# Mutating a nanobody against a bacterial Trm112 family protein

The target is a bacterial Trm112 family protein.

Target sequence: MIDKELLAILACPDTRQPLALAGSDVIERINAAISAGTQKNVGGALVDTALEAGLVREDGARVYPIRDGIPVLLSEEGLPVSS

Starting nanobody, numbered sequentially along the chain: QVQLQESGGGLVQAGGSLRLSCAASGSISSNYVMGWYRQAPGKEREFVAGISSYGNTAYADSVKGRFTISRDNAKNTVYLQMNSLKPEDTAVYYCAVARIRYNSLLGELELEPLYWGQGTQVTVSS

Computed backbone of the complex, before any changes:
């Protein structure tokens, strides 16, 4: 079980905004873009593998993938959320 | 495999300072959190401070403003600067490496401790 204080570690590496588990609607939107071949990460790479889960930034503009149960908290791996 | 060695514990008067070090040997993934826990006699082990590979820090409320965690990534070493020490801070301090993991069955994040140090005694006298 994660300590409340330790949750402060879950922050965007660029902006330090809080991160939280993304809801299914956010994950489904990202996965639709991945399936359509249109989702790039911040580093400019095309993302071709669907997410099982992700961490959404407080402003809703960026999702960090969870891959094989592990959060990928690297600046370049963030997924911008298109509106 | 990761091995953790703590140092810097000792006896200090209330109001004093100590600096703990934790050297890690072996490879540590960038997803790992390094940190400090403590256990006073007859009490459960409690979180003190943690630091991510990206430098994000967290502190227990009881130590905020008095303790500072830092890391030297080149040396795989984490430090805990403990200022304004109180007798209530008396405990064995353990360095730990843990990761944050998503439990898909429960739909929640967990902290998974992977490695523990042997502990270093900190004693604060009045």
């Amino acid at each position: 079980m994660i300590d409340k204080e330790l949750l402060a570690i879950l922050a965007c590496p660029d902006t330090r905004q809080p991160l939280a588990l993304a809801g299914s609607d956010v994950i489904e939107r990202i996965n639709a873009a991945i399936s359509a071949g249109t989702q790039k990460n911040v580093g400019g790479a095309l993302v071709d593998t669907a997410l099982e889960a992700g961490l959404v930034r407080e402003d809703g503009a960026r999702v960090y993938p969870i891959r094989d149960g592990i959060p990928v908290l690297l600046s370049e791996e963030g997924l911008p959320v298109s509106s | 495999q990761v091995q953790l060695q703590e140092s810097g514990g000792g006896l200090v008067q209330a109001g004093g300072s100590l600096r703990l070090s934790c050297a890690a040997s072996g490879s540590i993934s960038s997803n790992y959190v390094m940190g400090w826990y403590r256990q006073a006699p007859g009490k459960e082990r409690e979180f003190v401070a943690g630091i991510s590979s990206y430098g994000n820090t967290a502190y227990a409320d009881s130590v905020k403003g008095r303790f500072t965690i830092s890391r030297d990534n080149a040396k795989n070493t984490v430090y805990l600067q403990m200022n304004s020490l109180k007798p209530e801070d008396t405990a064995v301090y353990y360095c730990a490496v843990a990761r944050i993991r998503y439990n898909s069955l429960l739909g929640e994040l967990e902290l998974e401790p992977l490695y523990w140090g042997q502990g270093t005694q900190v004693t604060v006298s009045s």

All structures and outcomes here are computed predictions, not laboratory measurements.

## 1. V33I and A98L

Binder V33, in CDR1, rests on target I9, while A98 in CDR3 has no stable target contact. The variant is predicted to associate more readily than the starting design and becomes the reference, the design that subsequent mutations build on and are compared with. I33 still meets I9, and L98 makes no stable contact. Isoleucine may fit I9 more snugly, but neither mutation can be credited alone.

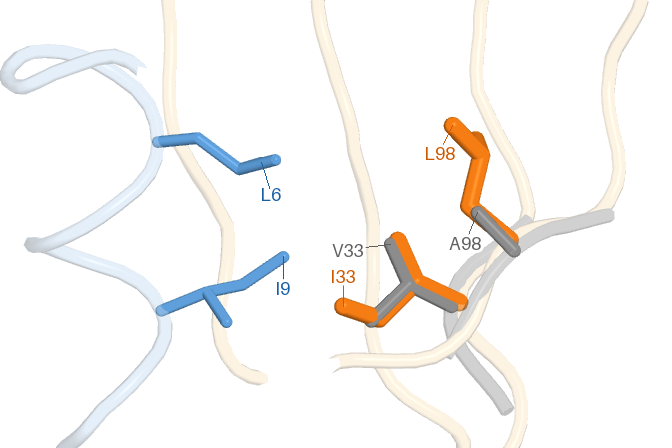
V33I and A98L with target L6 and I9; old side chains are gray, new ones orange and target residues blue. In every panel, a dashed line is a polar contact in that particular model; only those that persist from model to model count as bonds in the text.

## 2. Y54I

Binder Y54, in CDR2, lies against target L73. With Y54I present, the modelled hold stays about the same, so the reference stands. I54 instead meets target P13, and its backbone hydrogen-bonds to target R16, possibly an even trade.

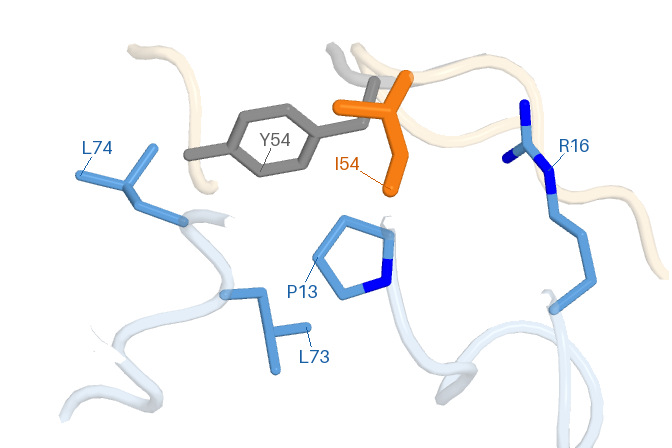
Y54I with target P13, R16 and L73.

## 3. I100F and L109Y

In the binder's CDR3, I100 contacts target I2 and L10, and L109 contacts target L21. After both mutations, predicted affinity falls sharply, and neither is kept. F100 meets target L6, L10 and P71, while Y109 leaves L21 for I2, L10 and L55. Two bulky rings may fit this hydrophobic surface poorly.

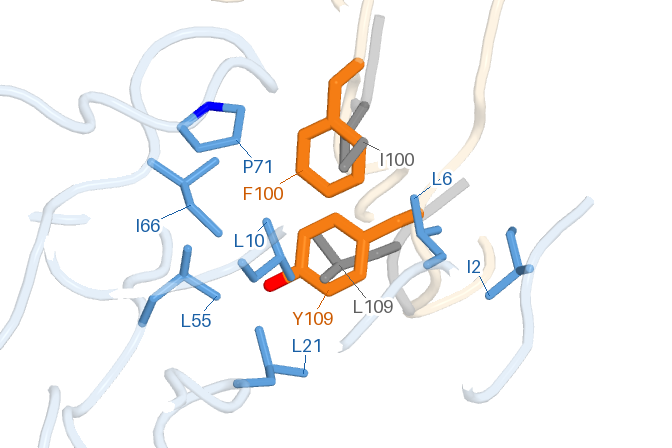
I100F and L109Y with target I2, L6, L10 and L21.

## 4. S52N

Binder S52, in CDR2, only grazes target I9. The S52N variant is expected to associate more readily and becomes the reference. N52 packs against I9 and hydrogen-bonds to its backbone. Binder A58 also picks up target A8, while binder N56 eases off I9. Closer contact between position 52 and I9 probably explains the gain.

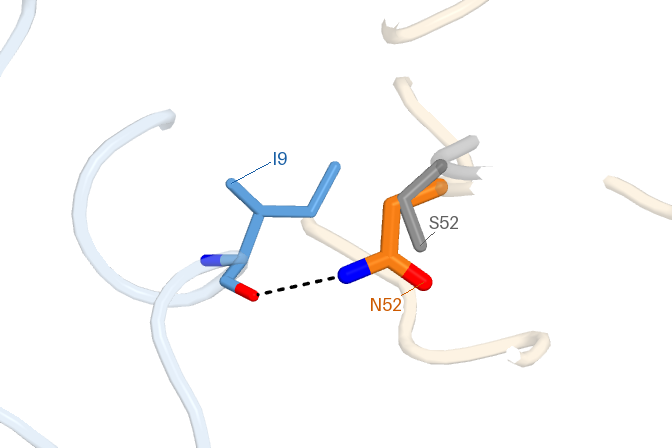
S52N with target I9.

## 5. N56S, Y102N and L111W

Binder N56 brushes target I9, A11 and R16. Binder Y102 nestles among target L21, E52, A53, I66 and G69, and binder L111 covers target I2 and L6. With these mutations, the predicted hold loosens greatly, and the reference stays. S56 meets I9 and W111 meets target L6 and L10, but N102 only skims E52 and A53. Losing the ring is a plausible cause, though not isolated here.

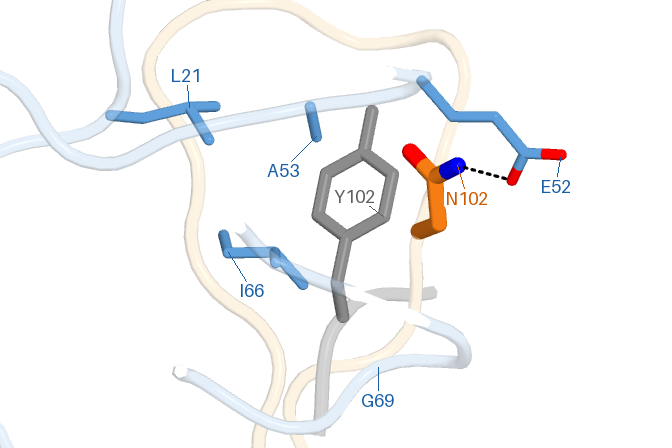
Y102N with target L21, E52, A53, I66 and G69.

## 6. Y54I, S104R and L114M

Binder Y54 now touches target P13, R16 and L73, binder S104 hydrogen-bonds to target E52, and binder L114 has no lasting partner. After these mutations, computed affinity roughly matches the reference, which stays. I54 retains P13 and L73, R104 leans on E52, and M114 remains unengaged. Binder N52 loses its hydrogen bond to target I9, suggesting that bond is dispensable.

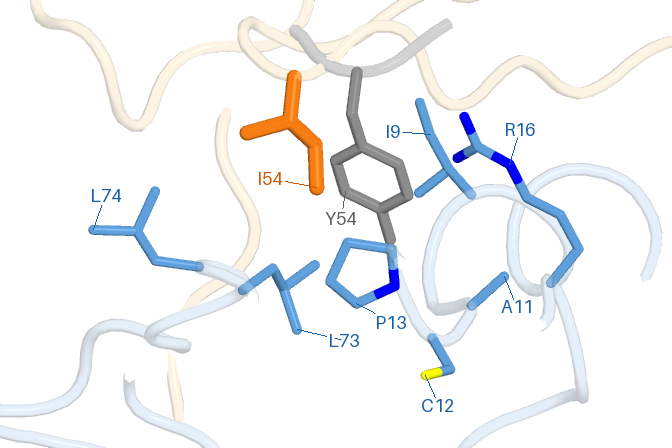
Y54I with target P13, R16 and L73.

## 7. N56D and S104H

Binder N56 lightly touches target I9, A11 and R16, while binder S104 bonds to target E52. This variant is predicted to associate far less readily and is dropped. D56 forms a salt bridge with R16, and H104 scarcely reaches E52. Binder N31, Y54 and A58 each lose packing, which may outweigh the new contacts. Either mutation could be responsible.

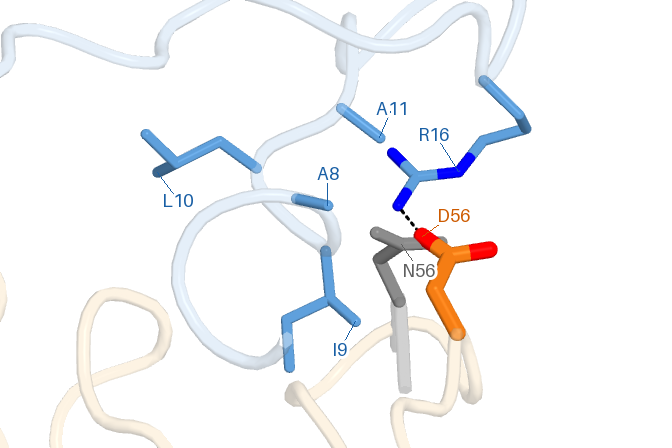
N56D with target I9, A11 and R16.

## 8. Y54I

This time Y54I is tried alone on the reference carrying N52, where the tyrosine contacts target P13, R16 and L73. The modelled hold is essentially unchanged, and Y54 stays. I54 keeps P13 and the backbone hydrogen bond to R16 but gives up L73. The aromatic ring appears unnecessary here.

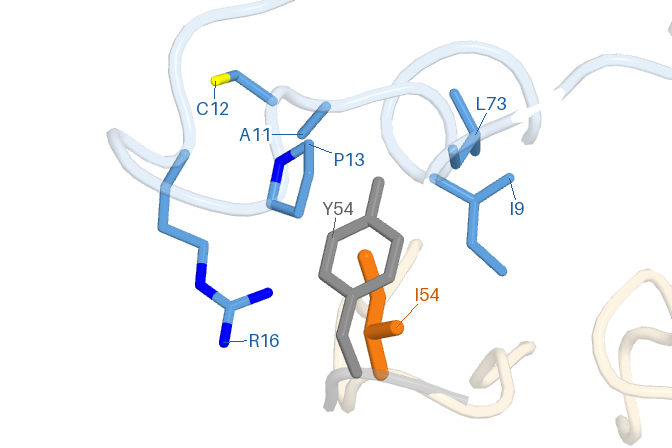
Y54I with target I9, P13, R16 and L73.

## 9. N56D

Binder N56, loosely touching target I9, A11 and R16, now changes alone. After N56D, the binder shows a large loss in predicted affinity, so asparagine stays. The salt bridge with R16 forms again, but binder N31, Y54 and A58 lose their packing on target I70, L73 and A8, respectively. Aspartate is costly to strip of water and cannot donate hydrogen bonds to nearby backbone carbonyls, which may explain why the charge pair does not pay. This mutation could account for variant 7.

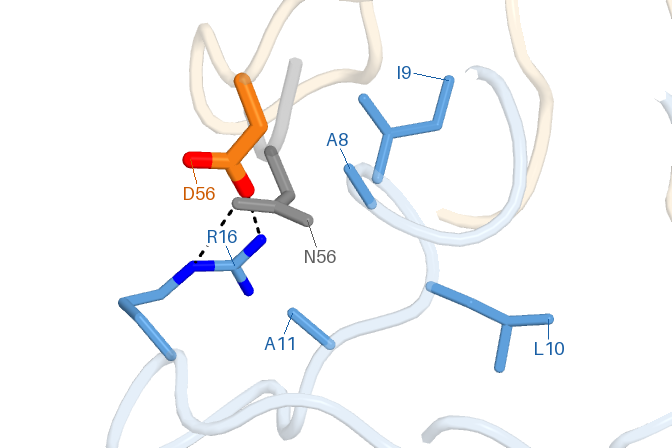
N56D with target A8, I9, L10, A11 and R16.

## 10. S104R

Binder S104, in CDR3, hydrogen-bonds to target E52. The S104R variant is expected to associate about as readily as the reference and is not adopted. R104 packs against E52 and forms a salt bridge with it. The cost of immobilizing a long, well-hydrated side chain may cancel that attraction.

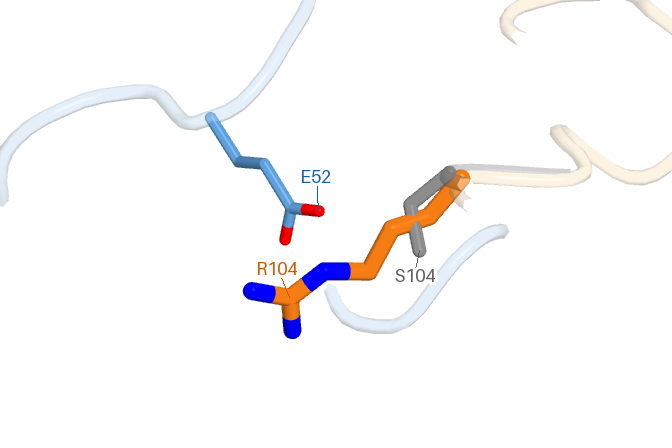
S104R with target E52.

## 11. L114M

Binder L114, in CDR3, makes no persistent target contact. With L114M present, the predicted hold stays level, and leucine is retained. M114 finds no partner either, which probably explains the indifference.

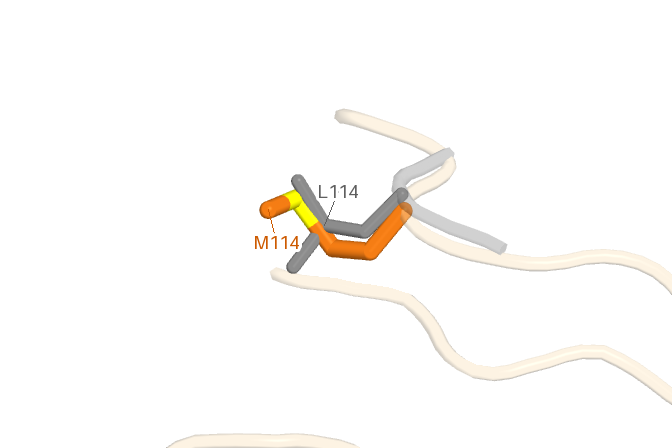
L114M, with no target residue near enough to draw.

## 12. S104R, E108R and L114M

Binder S104 bonds to target E52, binder E108 grazes target M1 and L21, and binder L114 is unengaged. After these mutations, computed affinity is about on par with the reference, which stands. R104 forms its salt bridge, R108 merely brushes L21, and M114 adds no contact. Position 108 seems too peripheral for a charge reversal to matter much.

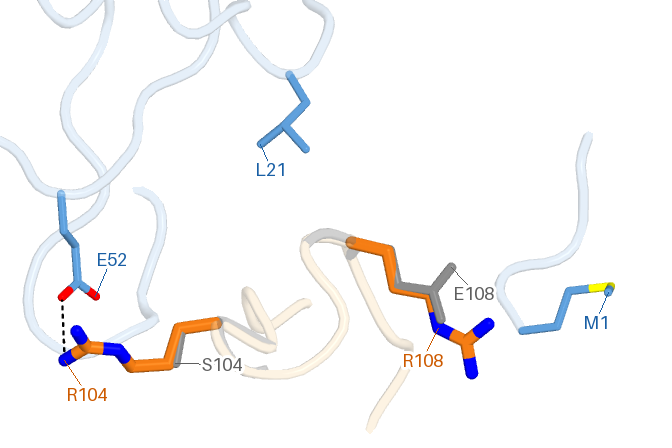
S104R and E108R with target M1, L21 and E52.

## 13. N52M and I100W

Binder N52 packs against and hydrogen-bonds to target I9, while binder I100 sits on target I2 and L10. The variant is predicted to associate less readily and is set aside. M52 keeps only the packing. W100 adds target L7, I9 and P71, but binder N31 loses target I70. Tryptophan may crowd the interface despite touching more of it, although the two mutations cannot be separated.

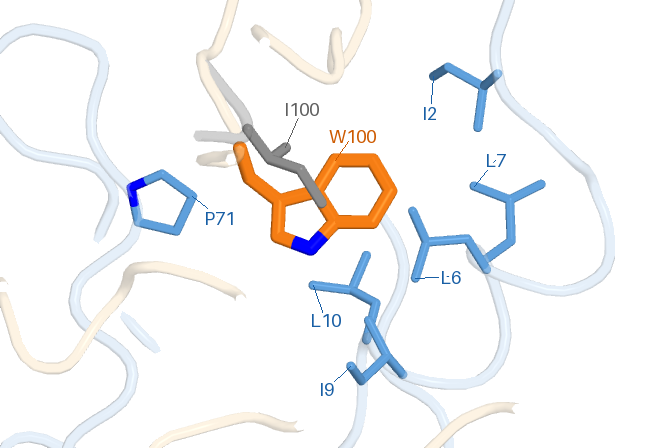
I100W with target I2, L7, I9, L10 and P71.

## 14. L109S

Binder L109 rests against target L21. With L109S present, the modelled hold loosens markedly, so leucine stays. S109 has no stable contact, and binder N31 and A58 lose packing too. Serine is probably too short and polar to cover this hydrophobic spot.

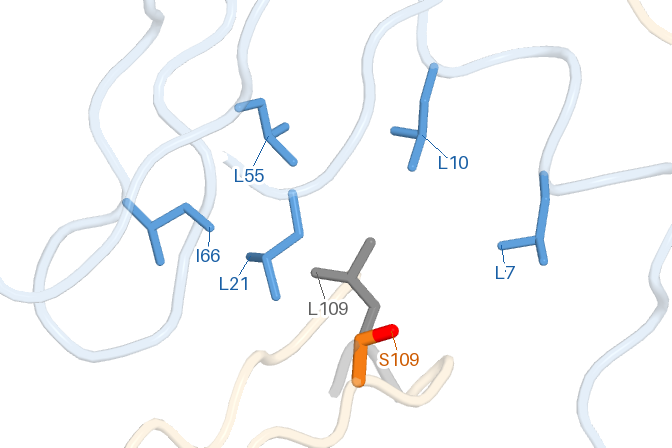
L109S with target L7, L10, L21, L55 and I66.

## 15. Y102G

Binder Y102 lies among target L21, E52, A53, I66 and G69, with a hydrogen bond between its backbone and that of G69. After Y102G, predicted affinity drops steeply, and the mutation is discarded. G102 preserves the hydrogen bond but none of the packing, which points to the side chain as a major contributor.

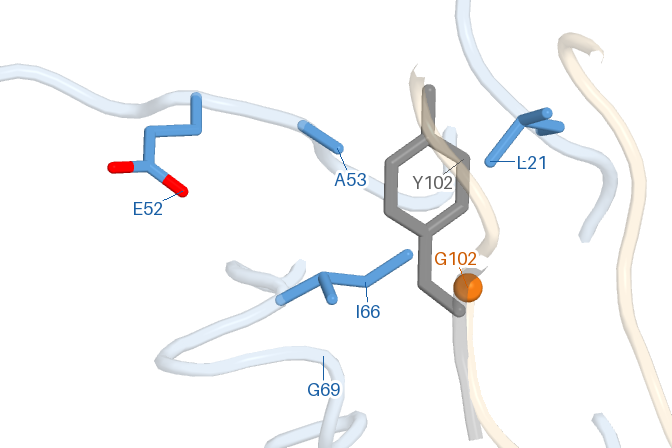
Y102G with target L21, E52, A53, I66 and G69.

## 16. G50H, T57D and Y102V

In CDR2, binder G50 skims target I9, and binder T57 skims target A8 and I9. Binder Y102 fills the site just described. This variant is expected to associate much less readily and is not kept. H50 and D57 remain marginal, while V102 retains target I66 and G69 but misses L21, E52 and A53. Valine is plausibly too small, though the other mutations may contribute.

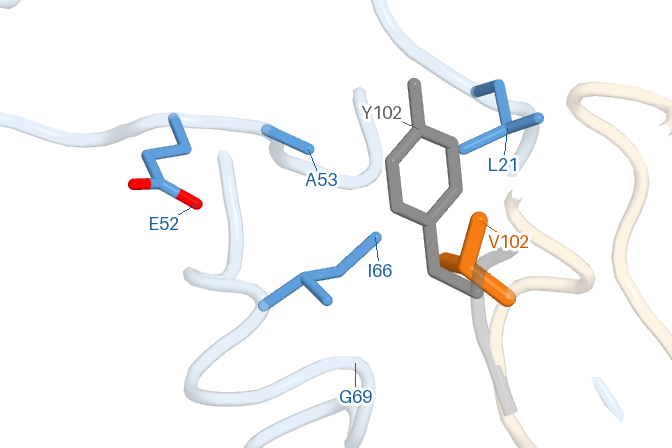
Y102V with target L21, E52, A53, I66 and G69.

## 17. I33R and L111F

Binder I33 contacts target I9, and binder L111 contacts target I2 and L6. With both mutations present, the predicted hold weakens greatly, and the reference stays. Both new residues keep those partners, and R33 adds a hydrogen bond to the I9 backbone. However, binder A58 loses target A8 and I9, and binder Y54 loses target L73. Charge beside I9 or extra bulk at 111 may disturb the fit.

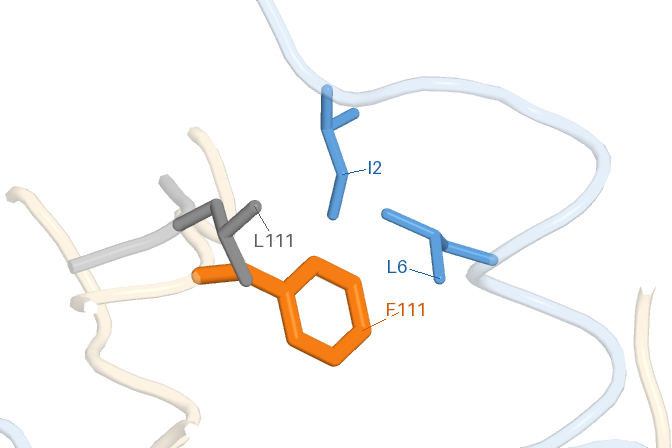
L111F with target I2 and L6.

## 18. N52L, Y54I and E108R

Binder N52 engages target I9, binder Y54 meets target P13, R16 and L73, and binder E108 grazes target M1 and L21. After these mutations, the binder gains predicted affinity and becomes the reference. L52 packs against I9 without a hydrogen bond, I54 rests on L73, R108 brushes L21, and binder N56 closes onto I9. Since Y54I and E108R appeared in neutral variants, hydrophobic packing by L52 is the likeliest cause, but N52L is never tested alone.

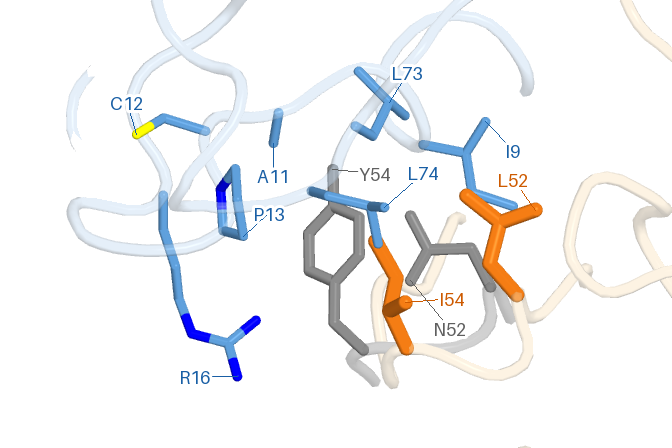
N52L and Y54I with target I9, P13, R16 and L73.

## The resulting design

Variant 18 is the best overall. It carries V33I, S52L (by way of asparagine), Y54I, A98L and E108R, and is predicted to bind far better than the starting design, through a confidently modelled interface.

Final sequence: QVQLQESGGGLVQAGGSLRLSCAASGSISSNYIMGWYRQAPGKEREFVAGILSIGNTAYADSVKGRFTISRDNAKNTVYLQMNSLKPEDTAVYYCAVLRIRYNSLLGRLELEPLYWGQGTQVTVSS

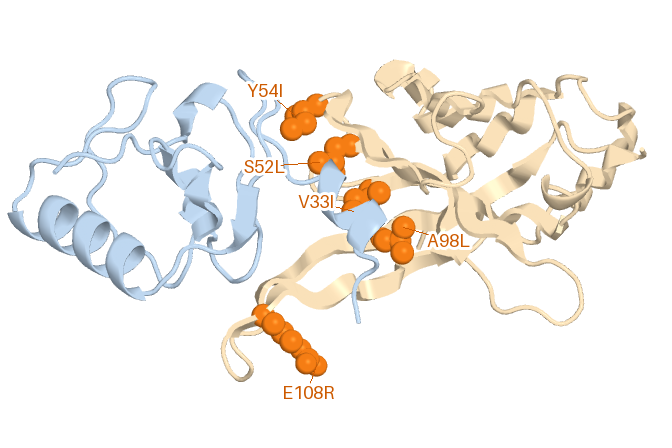
The whole final complex, with the target pale blue, the binder pale orange and side chains that differ from the start as orange spheres.

## What this target wants

The predictions favor a binder that covers the target's hydrophobic N-terminal helix and its surroundings with medium-sized nonpolar side chains. Binder I33 and L52, helped by A58, surround target I9. Binder I100 and L111 together cover target I2, L6 and L10, while framework F47 lies on target E5 and L6.

Single mutations give the clearest evidence at three binder positions. Position 102 favors a large side chain, tyrosine among those tried, to span target L21, A53 and I66. Position 109 favors leucine against target L21. Position 56 favors neutral asparagine, which in the final model hydrogen-bonds to the backbone of target I9 and A11.

The predictions argue against shrinking 102 or 109 and against aspartate at 56. Less certainly, because those mutations came in combinations, they disfavor aromatic residues at 100, 109 and 111 and arginine at 33. Positions 54, 108 and 114 tolerate the changes tried, as 104 does arginine. No variant with an added salt bridge improves predicted binding, so well-fitted packing looks like the better investment.